# Side-chain swaps in a minibinder for an eL8-family protein

The target was the ribosomal protein eL8/eL30/eS12/Gadd45 domain-containing protein from Bacillota.

Target sequence: MNKILSALGLANKAGALAVGTNNVLAAIKSGKARLVVISSDASENTVKLISDKAGYRGIEVLSLTFSMNEIARALGRQRTSAVAITDDNLLAAFNKQLKADKTAIRQIETEMHH

Starting binder sequence: SPSLPERFRRFADGYGFLPRKNGITMIFSPYYIRENPEKVRRFLEENRENIDPEVRERMLRLIEELEQ

Predicted structure:
């Protein structure tokens, strides 16, 4: 399983993940959301709504390369297009995996560009 | 497959879509950009190697436009 998806699974097990559009919006509104993560196949309306609400509160939004089904499988949950990390420690752990994945992908992309 | 800006052409006015080379995309709404222009500039600088220069230039222009 991809390390980014595994980090979301860890945040979910630790109780540090709001799962689903309504729960994400509630976490944004209450000030609990630290980072929002959206599936690759989320609808235009979902992305617009979440990014607007998150943006108003200064919360960053990432769109992943994983579908709703891939995220659901990593979480052991029903399909979801959006999750929010709600804990600073789990956010730091997630960002560490995001940084590591960026490094690995950059090496591969450099080889493919030749 | 179409990029996020292509998928959102109808709603993309004022939005910053910053795809990294691995395909993970940071999405900046106009609300975020207006309130946090220096954070967006810092993100562009910190990720200079991972963002297409043309995308970076478009984002810098967008930030300036929204600051007015």
């Amino acid at each position: 399983m991809n390390k980014i998806l595994s980090a979301l699974g860890l945040a979910n097990k630790a109780g540090a993940l709001a799962v689903g559009t309504n729960n994400v919006l509630a976490a944004i509104k209450s000030g609990k959301a630290r980072l929002v993560v959206i599936s690759s196949d989320a609808s235009e309306n979902t992305v617009k709504l979440i990014s607007d609400k998150a943006g108003y509160r200064g919360i960053e939004v990432l769109s992943l390369t994983f579908s709703m089904n891939e995220i659901a499988r990593a979480l052991g949950r029903q399909r979801t297009s959006a999750v929010a990390i709600t804990d600073d420690n789990l956010l730091a752990a997630f960002n560490k995996q995001l940084k590591a994945d960026k490094t690995a992908i950059r090496q591969i992309e450099t080889e493919m560009h030749h | 497959s179409p990029s996020l800006p292509e998928r959102f052409r109808r709603f993309a006015d004022g939005y910053g879509f910053l795809p990294r080379k691995n395909g993970i995309t940071m999405i900046f709404s106009p609300y975020y950009i207006r309130e946090n222009p220096e954070k967006v500039r810092r993100f562009l600088e910190e990720n200079r190697e991972n963002i297409d220069p043309e995308v970076r230039e478009r984002m810098l222009r967008l930030i300036e436009e929204l600051e007015q």

All structures and binding outcomes here came from computation, and none was measured.

## L4I and I27L

The first design swapped in L4I and I27L and scored below the template, our starting binder. Position 4, in the binder's first helix, had no lasting contact either way. On its second strand, leucine kept I27's backbone hydrogen bond to target V61 but lost the packing against S63. The branching of isoleucine may have fitted better, although binder R7 gained contacts in this design.

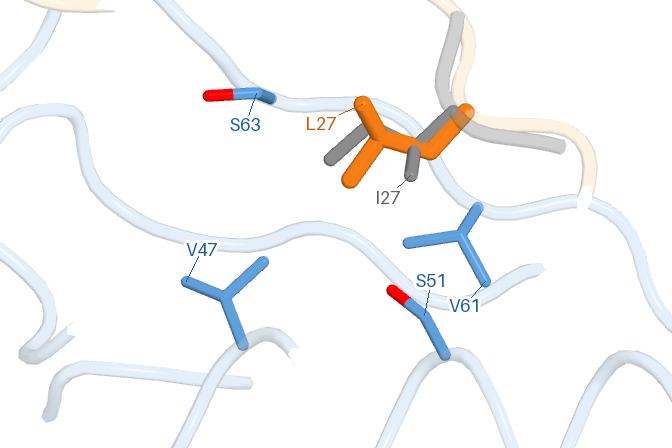
I27L beside target V47, S51, V61 and S63, with the old side chain gray, the new one orange and the target's residues blue. The close-ups each come from a single predicted structure, whose polar contacts are dashed; only those that persist from model to model count as bonds in the text.

## F28Y and I63V

With F28Y and I63V, the design scored above the template and replaced it. On the second strand, F28 had made no stable contact, whereas tyrosine lay against target E60 and hydrogen-bonded to it, as binder Y32 now did too. A hydroxyl suits a carboxylate, so this was the likelier contribution. Binder position 63, in the fourth helix, stayed out of the interface.

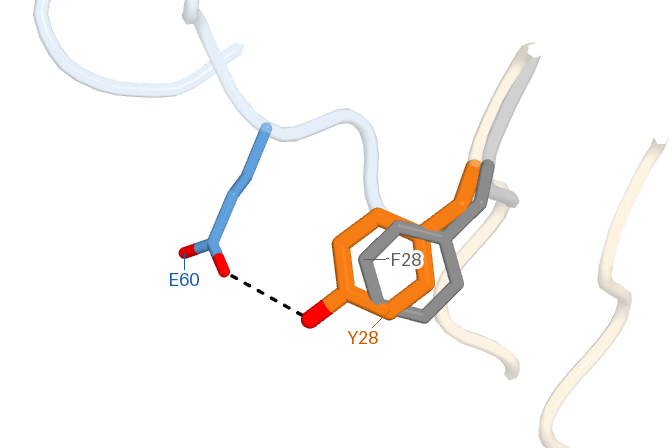
F28Y beside target E60.

## L4N and I27E

Next came L4N and I27E, which scored far below the template. No reliable binding pose emerged. Binder L4 had only grazed target S63, but I27 had rested on V61, and putting a charge against that hydrophobic side chain was probably costly.

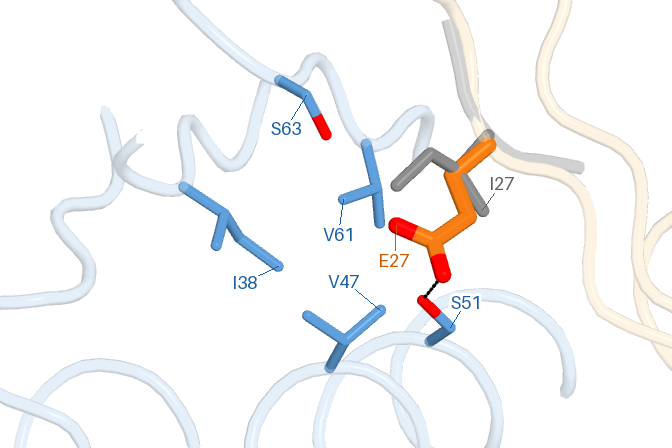
I27E among target I38, V47, S51, V61 and S63.

## F8M and K21R

The pair F8M and K21R scored below the template. From the first helix, F8 had covered target S43, E44 and V47, while the loop residue K21 had reached target I105. Neither replacement held a contact. Flexible methionine may have been a poor substitute for a flat ring, though the two swaps could not be separated.

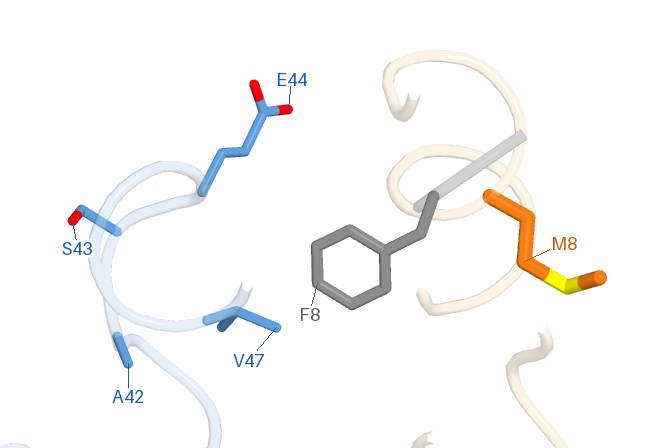
F8M near target A42, S43, E44 and V47.

## F11A and M26L

Swapping in F11A and M26L also gave a score below the template. In the first helix, F11 had spanned target E44, V47 and K48, and alanine reached only E44. On the second strand, leucine kept M26's contact with target L62 but dropped E60. Both shorter side chains covered less surface, a plausible reason for the decline.

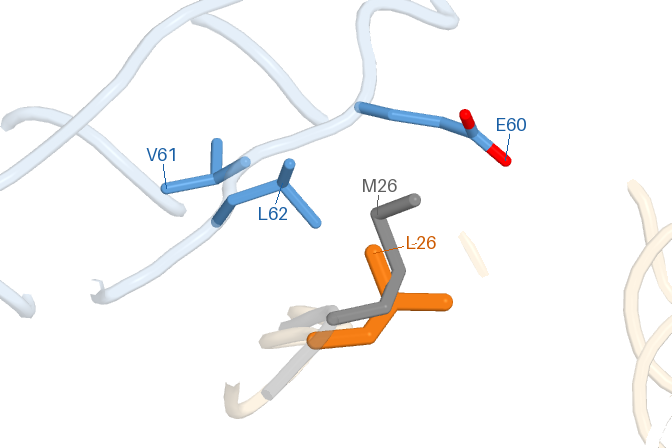
M26L alongside target E60, V61 and L62.

## R20E and G23N

The design carrying R20E and G23N scored far below the template. On the first strand, position 20 traded packing against target L98 for a salt bridge with K102. On the second, asparagine settled against target T65, which glycine had only brushed. These contacts looked reasonable, and even with the loss of binder Y32's hydrogen bond to target E60, they did not explain so large a fall.

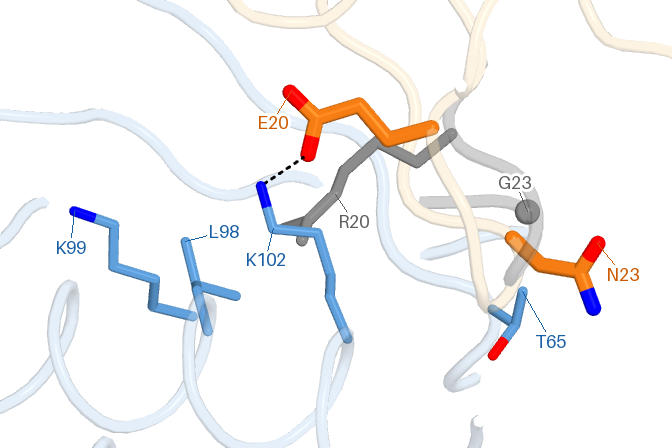
G23N and R20E with target T65, L98, K99 and K102.

## F8L and T25S

Together, F8L and T25S scored far below the template, and the binder could not be placed with confidence. Leucine removed the ring that had covered target S43, E44 and V47. Binder T25 had paired its backbone with target S63. Serine can make that bond too, but it favors strands less than threonine does, so either swap could have mattered.

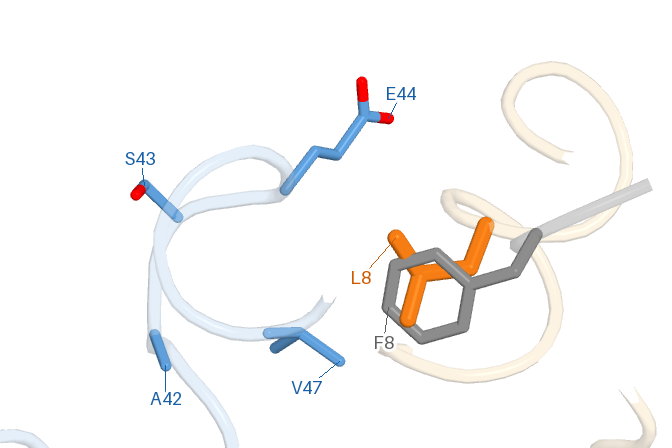
F8L near target A42, S43, E44 and V47.

## Y28G and Y32L

With Y28G and Y32L, the score fell far below the template's, and the pose was uncertain. Both tyrosines had hydrogen-bonded to target E60, and Y32, in the second helix, had also lain across target G55, G58 and I59. Neither replacement offered a ring or a hydroxyl, and glycine may have loosened the binder's strand as well.

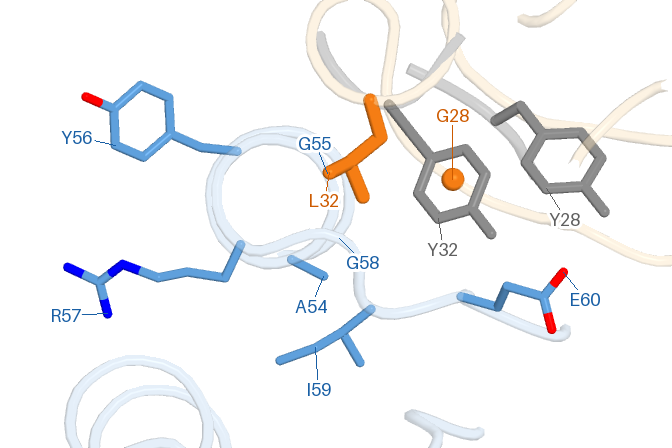
Y32L and Y28G laid onto the earlier design's pose, beside target A54 through E60.

## P5A and R20L

The swaps P5A and R20L scored above the template and were carried forward. The contacts gave no clear reason. Position 5 made no steady contact before or after, and position 20 lost its hold on target L98. Elsewhere, binder F17 and I27 gained packing against target V47, while binder Y15 lost a hydrogen bond to target K48. Perhaps alanine in the first helix or leucine in the first strand helped the fold settle.

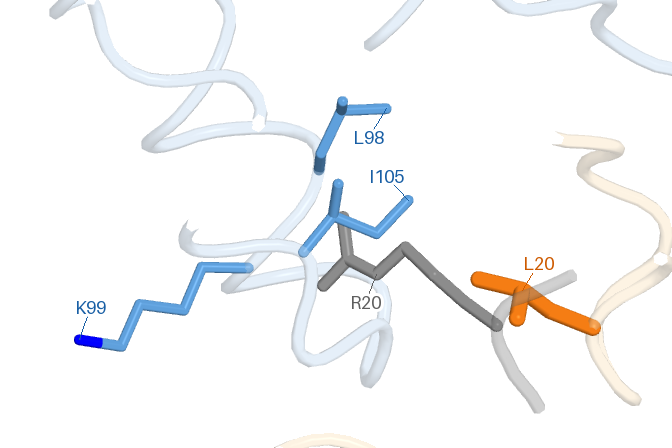
R20L with target L98, K99 and I105.

## F11S and I27Y

Combining F11S with I27Y produced a score far below the new template's, with no dependable pose. Binder F11 had leaned on target E44 and K48, and I27 on target V47 and V61. Small, polar serine presumably gave up the first patch, while tyrosine may have been too bulky for the second.

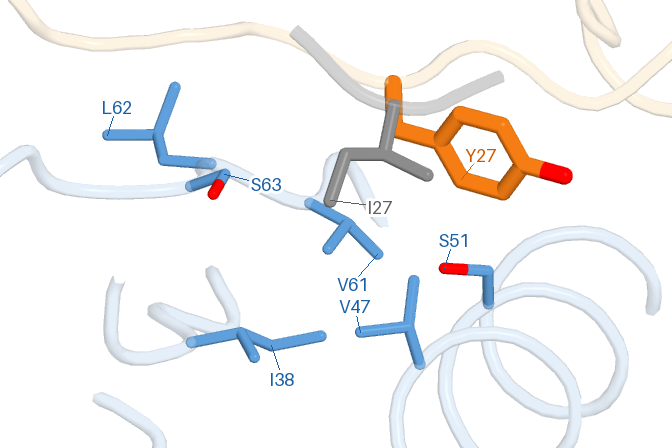
I27Y among target I38, V47, S51, V61, L62 and S63.

## R7A and Y32L

The R7A and Y32L design scored far below the template and left the binder's placement unresolved. From the first helix, R7 had hydrogen-bonded to the backbone of target S40 and A42, which alanine's side chain cannot do. Y32 had covered target G55 and G58 through E60. Leucine at 32 had now accompanied two large drops, though never as the only swap.

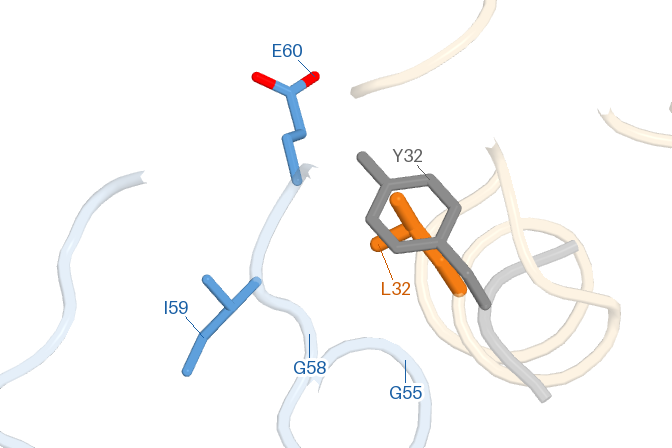
Y32L beside target G55, G58, I59 and E60.

## G23M and K39R

When G23M was paired with K39R, the design scored far below the template. Its pose was too uncertain to interpret. K39, in the binder's third helix, had made no lasting contact, but G23 had skimmed target S63, L64 and T65. A long methionine there may have disturbed the close approach of the chains.

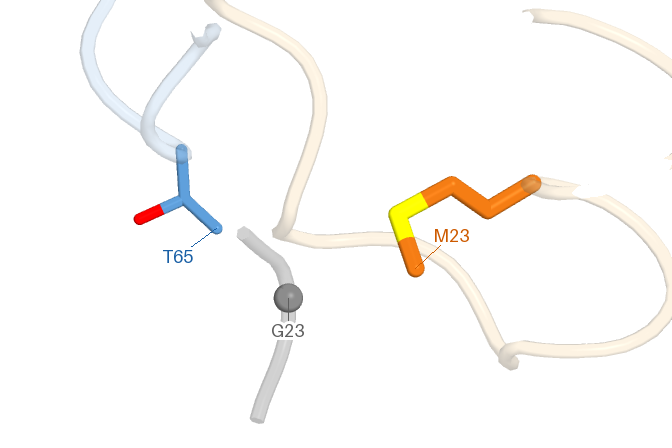
G23M laid onto the earlier design's pose, next to target T65.

## G23T and Y31K

G23T and Y31K likewise scored far below the template. Threonine made only glancing contacts, adding target D101 to those of glycine. In the second helix, Y31 had rested against target D52 and Y56, whereas lysine lay against G55 and Y56 and formed no salt bridge with D52. Every replacement of G23 had now accompanied a large drop, suggesting a need for glycine's small size or backbone freedom, although each came with another swap.

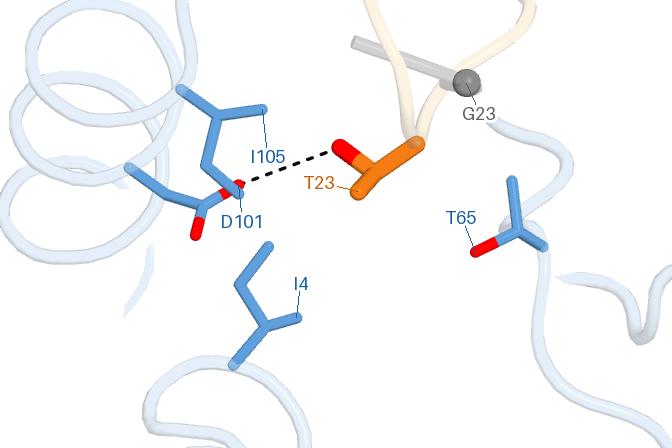
G23T with target I4, T65, D101 and I105.

## T25Q and Y32N

The design with T25Q and Y32N scored far below the template, and no trustworthy complex was predicted. Glutamine replaced a strand-favoring threonine opposite target S63, and asparagine replaced the ring lying over target G55 and G58 through E60. Glycines leave the backbone exposed, and a broad aromatic face probably covered that surface better than a small amide could.

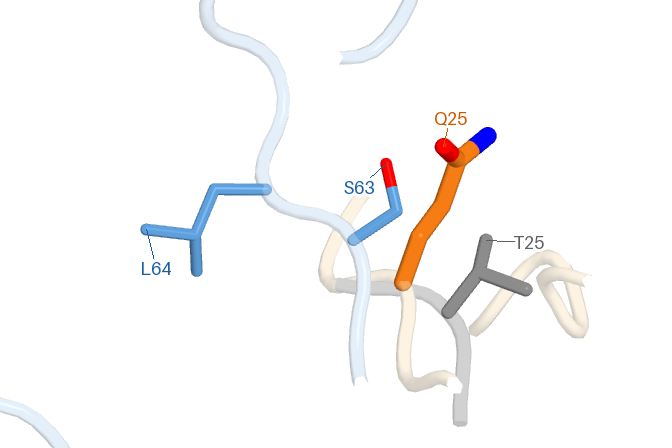
T25Q laid onto the earlier design's pose, beside target S63 and L64.

## R9E and K39R

R9E with K39R scored above the template, and this design took its place. Position 9, in the first helix, stayed clear of the target, while R39 gained a hydrogen bond to the backbone of target G58. Arginine's reach may have helped, as may the changed charge at position 9. The result also pointed to G23M as the likelier problem in the earlier pairing with K39R.

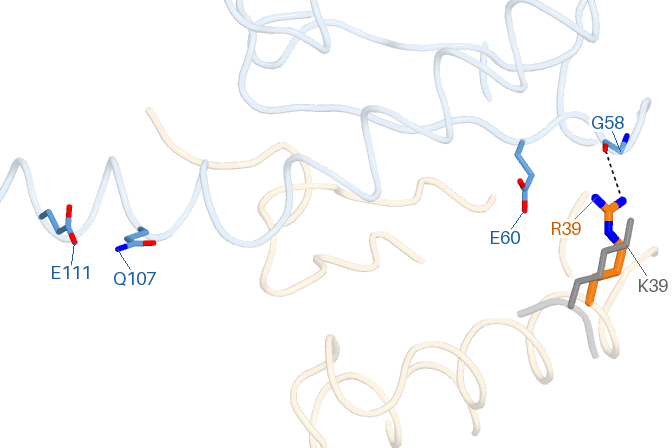
K39R with target G58, E60, Q107 and E111.

## R7Y and N22M

Introducing R7Y and N22M brought the score below the template's. Tyrosine lost R7's hydrogen bonds to the backbone of target S40 and A42, along with its contact with D41. In a binder loop, N22 had leaned on target K102, whereas methionine merely brushed T65. Either loss could have outweighed the packing gained elsewhere.

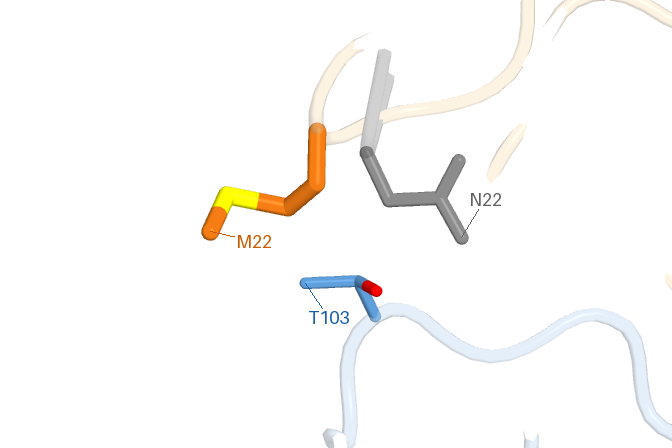
N22M near target T103, with the old binder laid onto the new pose.

## F11L and M26L

The combination of F11L and M26L scored far below the template. Leucine at 11 lost the ring's contacts with target E44 and K48, and leucine at 26 only grazed V61 and L62, where methionine had packed against L62. The binder shifted, and its Y32 came away from target I59 and E60. Hydrophobicity alone was apparently not enough without the original shapes.

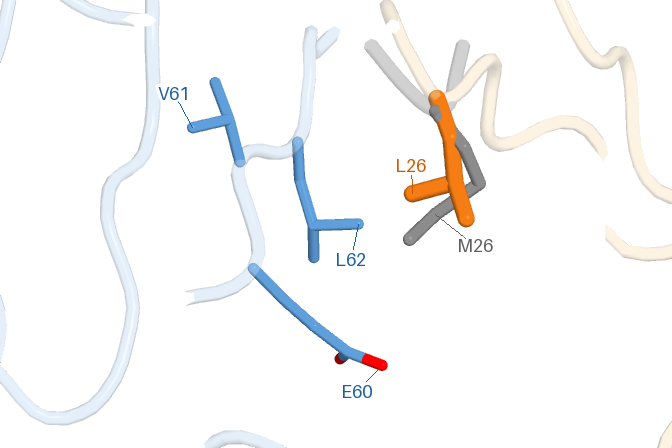
M26L alongside target E60, V61 and L62.

## F11E and I27Y

With F11E and I27Y, the design scored far below the template. Tyrosine kept I27's contacts with target V47 and V61, added packing against L62 and S63, and hydrogen-bonded to S63. Glutamate, however, lost F11's contacts with target E44 and K48, and may have been repelled by E44. More contacts on the strand did not rescue the pair.

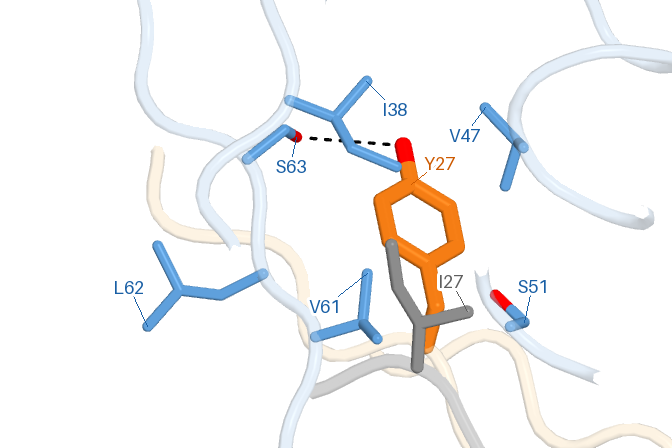
I27Y among target I38, V47, S51, V61, L62 and S63.

## What this target wants from a binder

The best design carried P5A, R9E, R20L, F28Y, K39R and I63V. It scored far above the starting binder, and its interface was predicted with confidence.

Final binder sequence: SPSLAERFERFADGYGFLPLKNGITMIYSPYYIRENPERVRRFLEENRENIDPEVRERMLRLVEELEQ

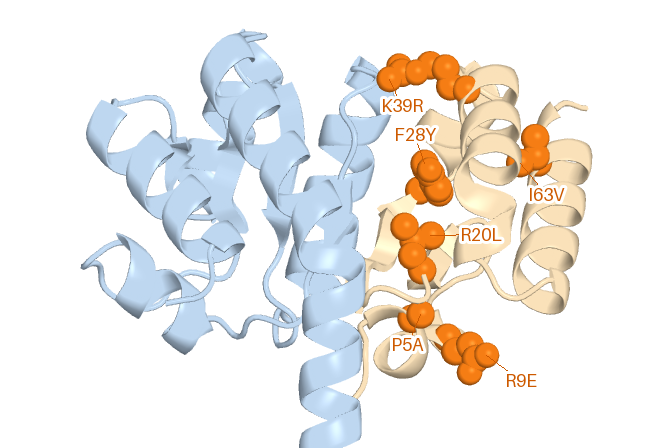
The final complex, with the target pale blue, the binder pale orange and the side chains that differ from the start as orange spheres.

The predictions favored a binder strand paired with the target's, with backbone hydrogen bonds from T25 to target S63 and from I27 to target V61. Along it, hydrophobic I24, M26 and I27 covered target V47, V61, L62, L64 and L98. Aromatic rings flanked this strand, with F8 and F11 on the target helix around E44 to K48, Y15 and Y31 at target D52, and Y32 over target G55 and G58 through E60.

They also favored arginines at 7 and 39, which donated hydrogen bonds to target loop backbone. Tyrosine at 28 came with a gain, although its bond to target E60 did not persist in the final model.

Designs scored lower when they lost the rings at 8, 11, 31 or 32, or replaced R7, G23, T25, M26 or I27, even with similar residues. Because the swaps came in pairs, each of these preferences remained an inference. Overall, the predictions favored preserving the central contacts and making changes around their edges.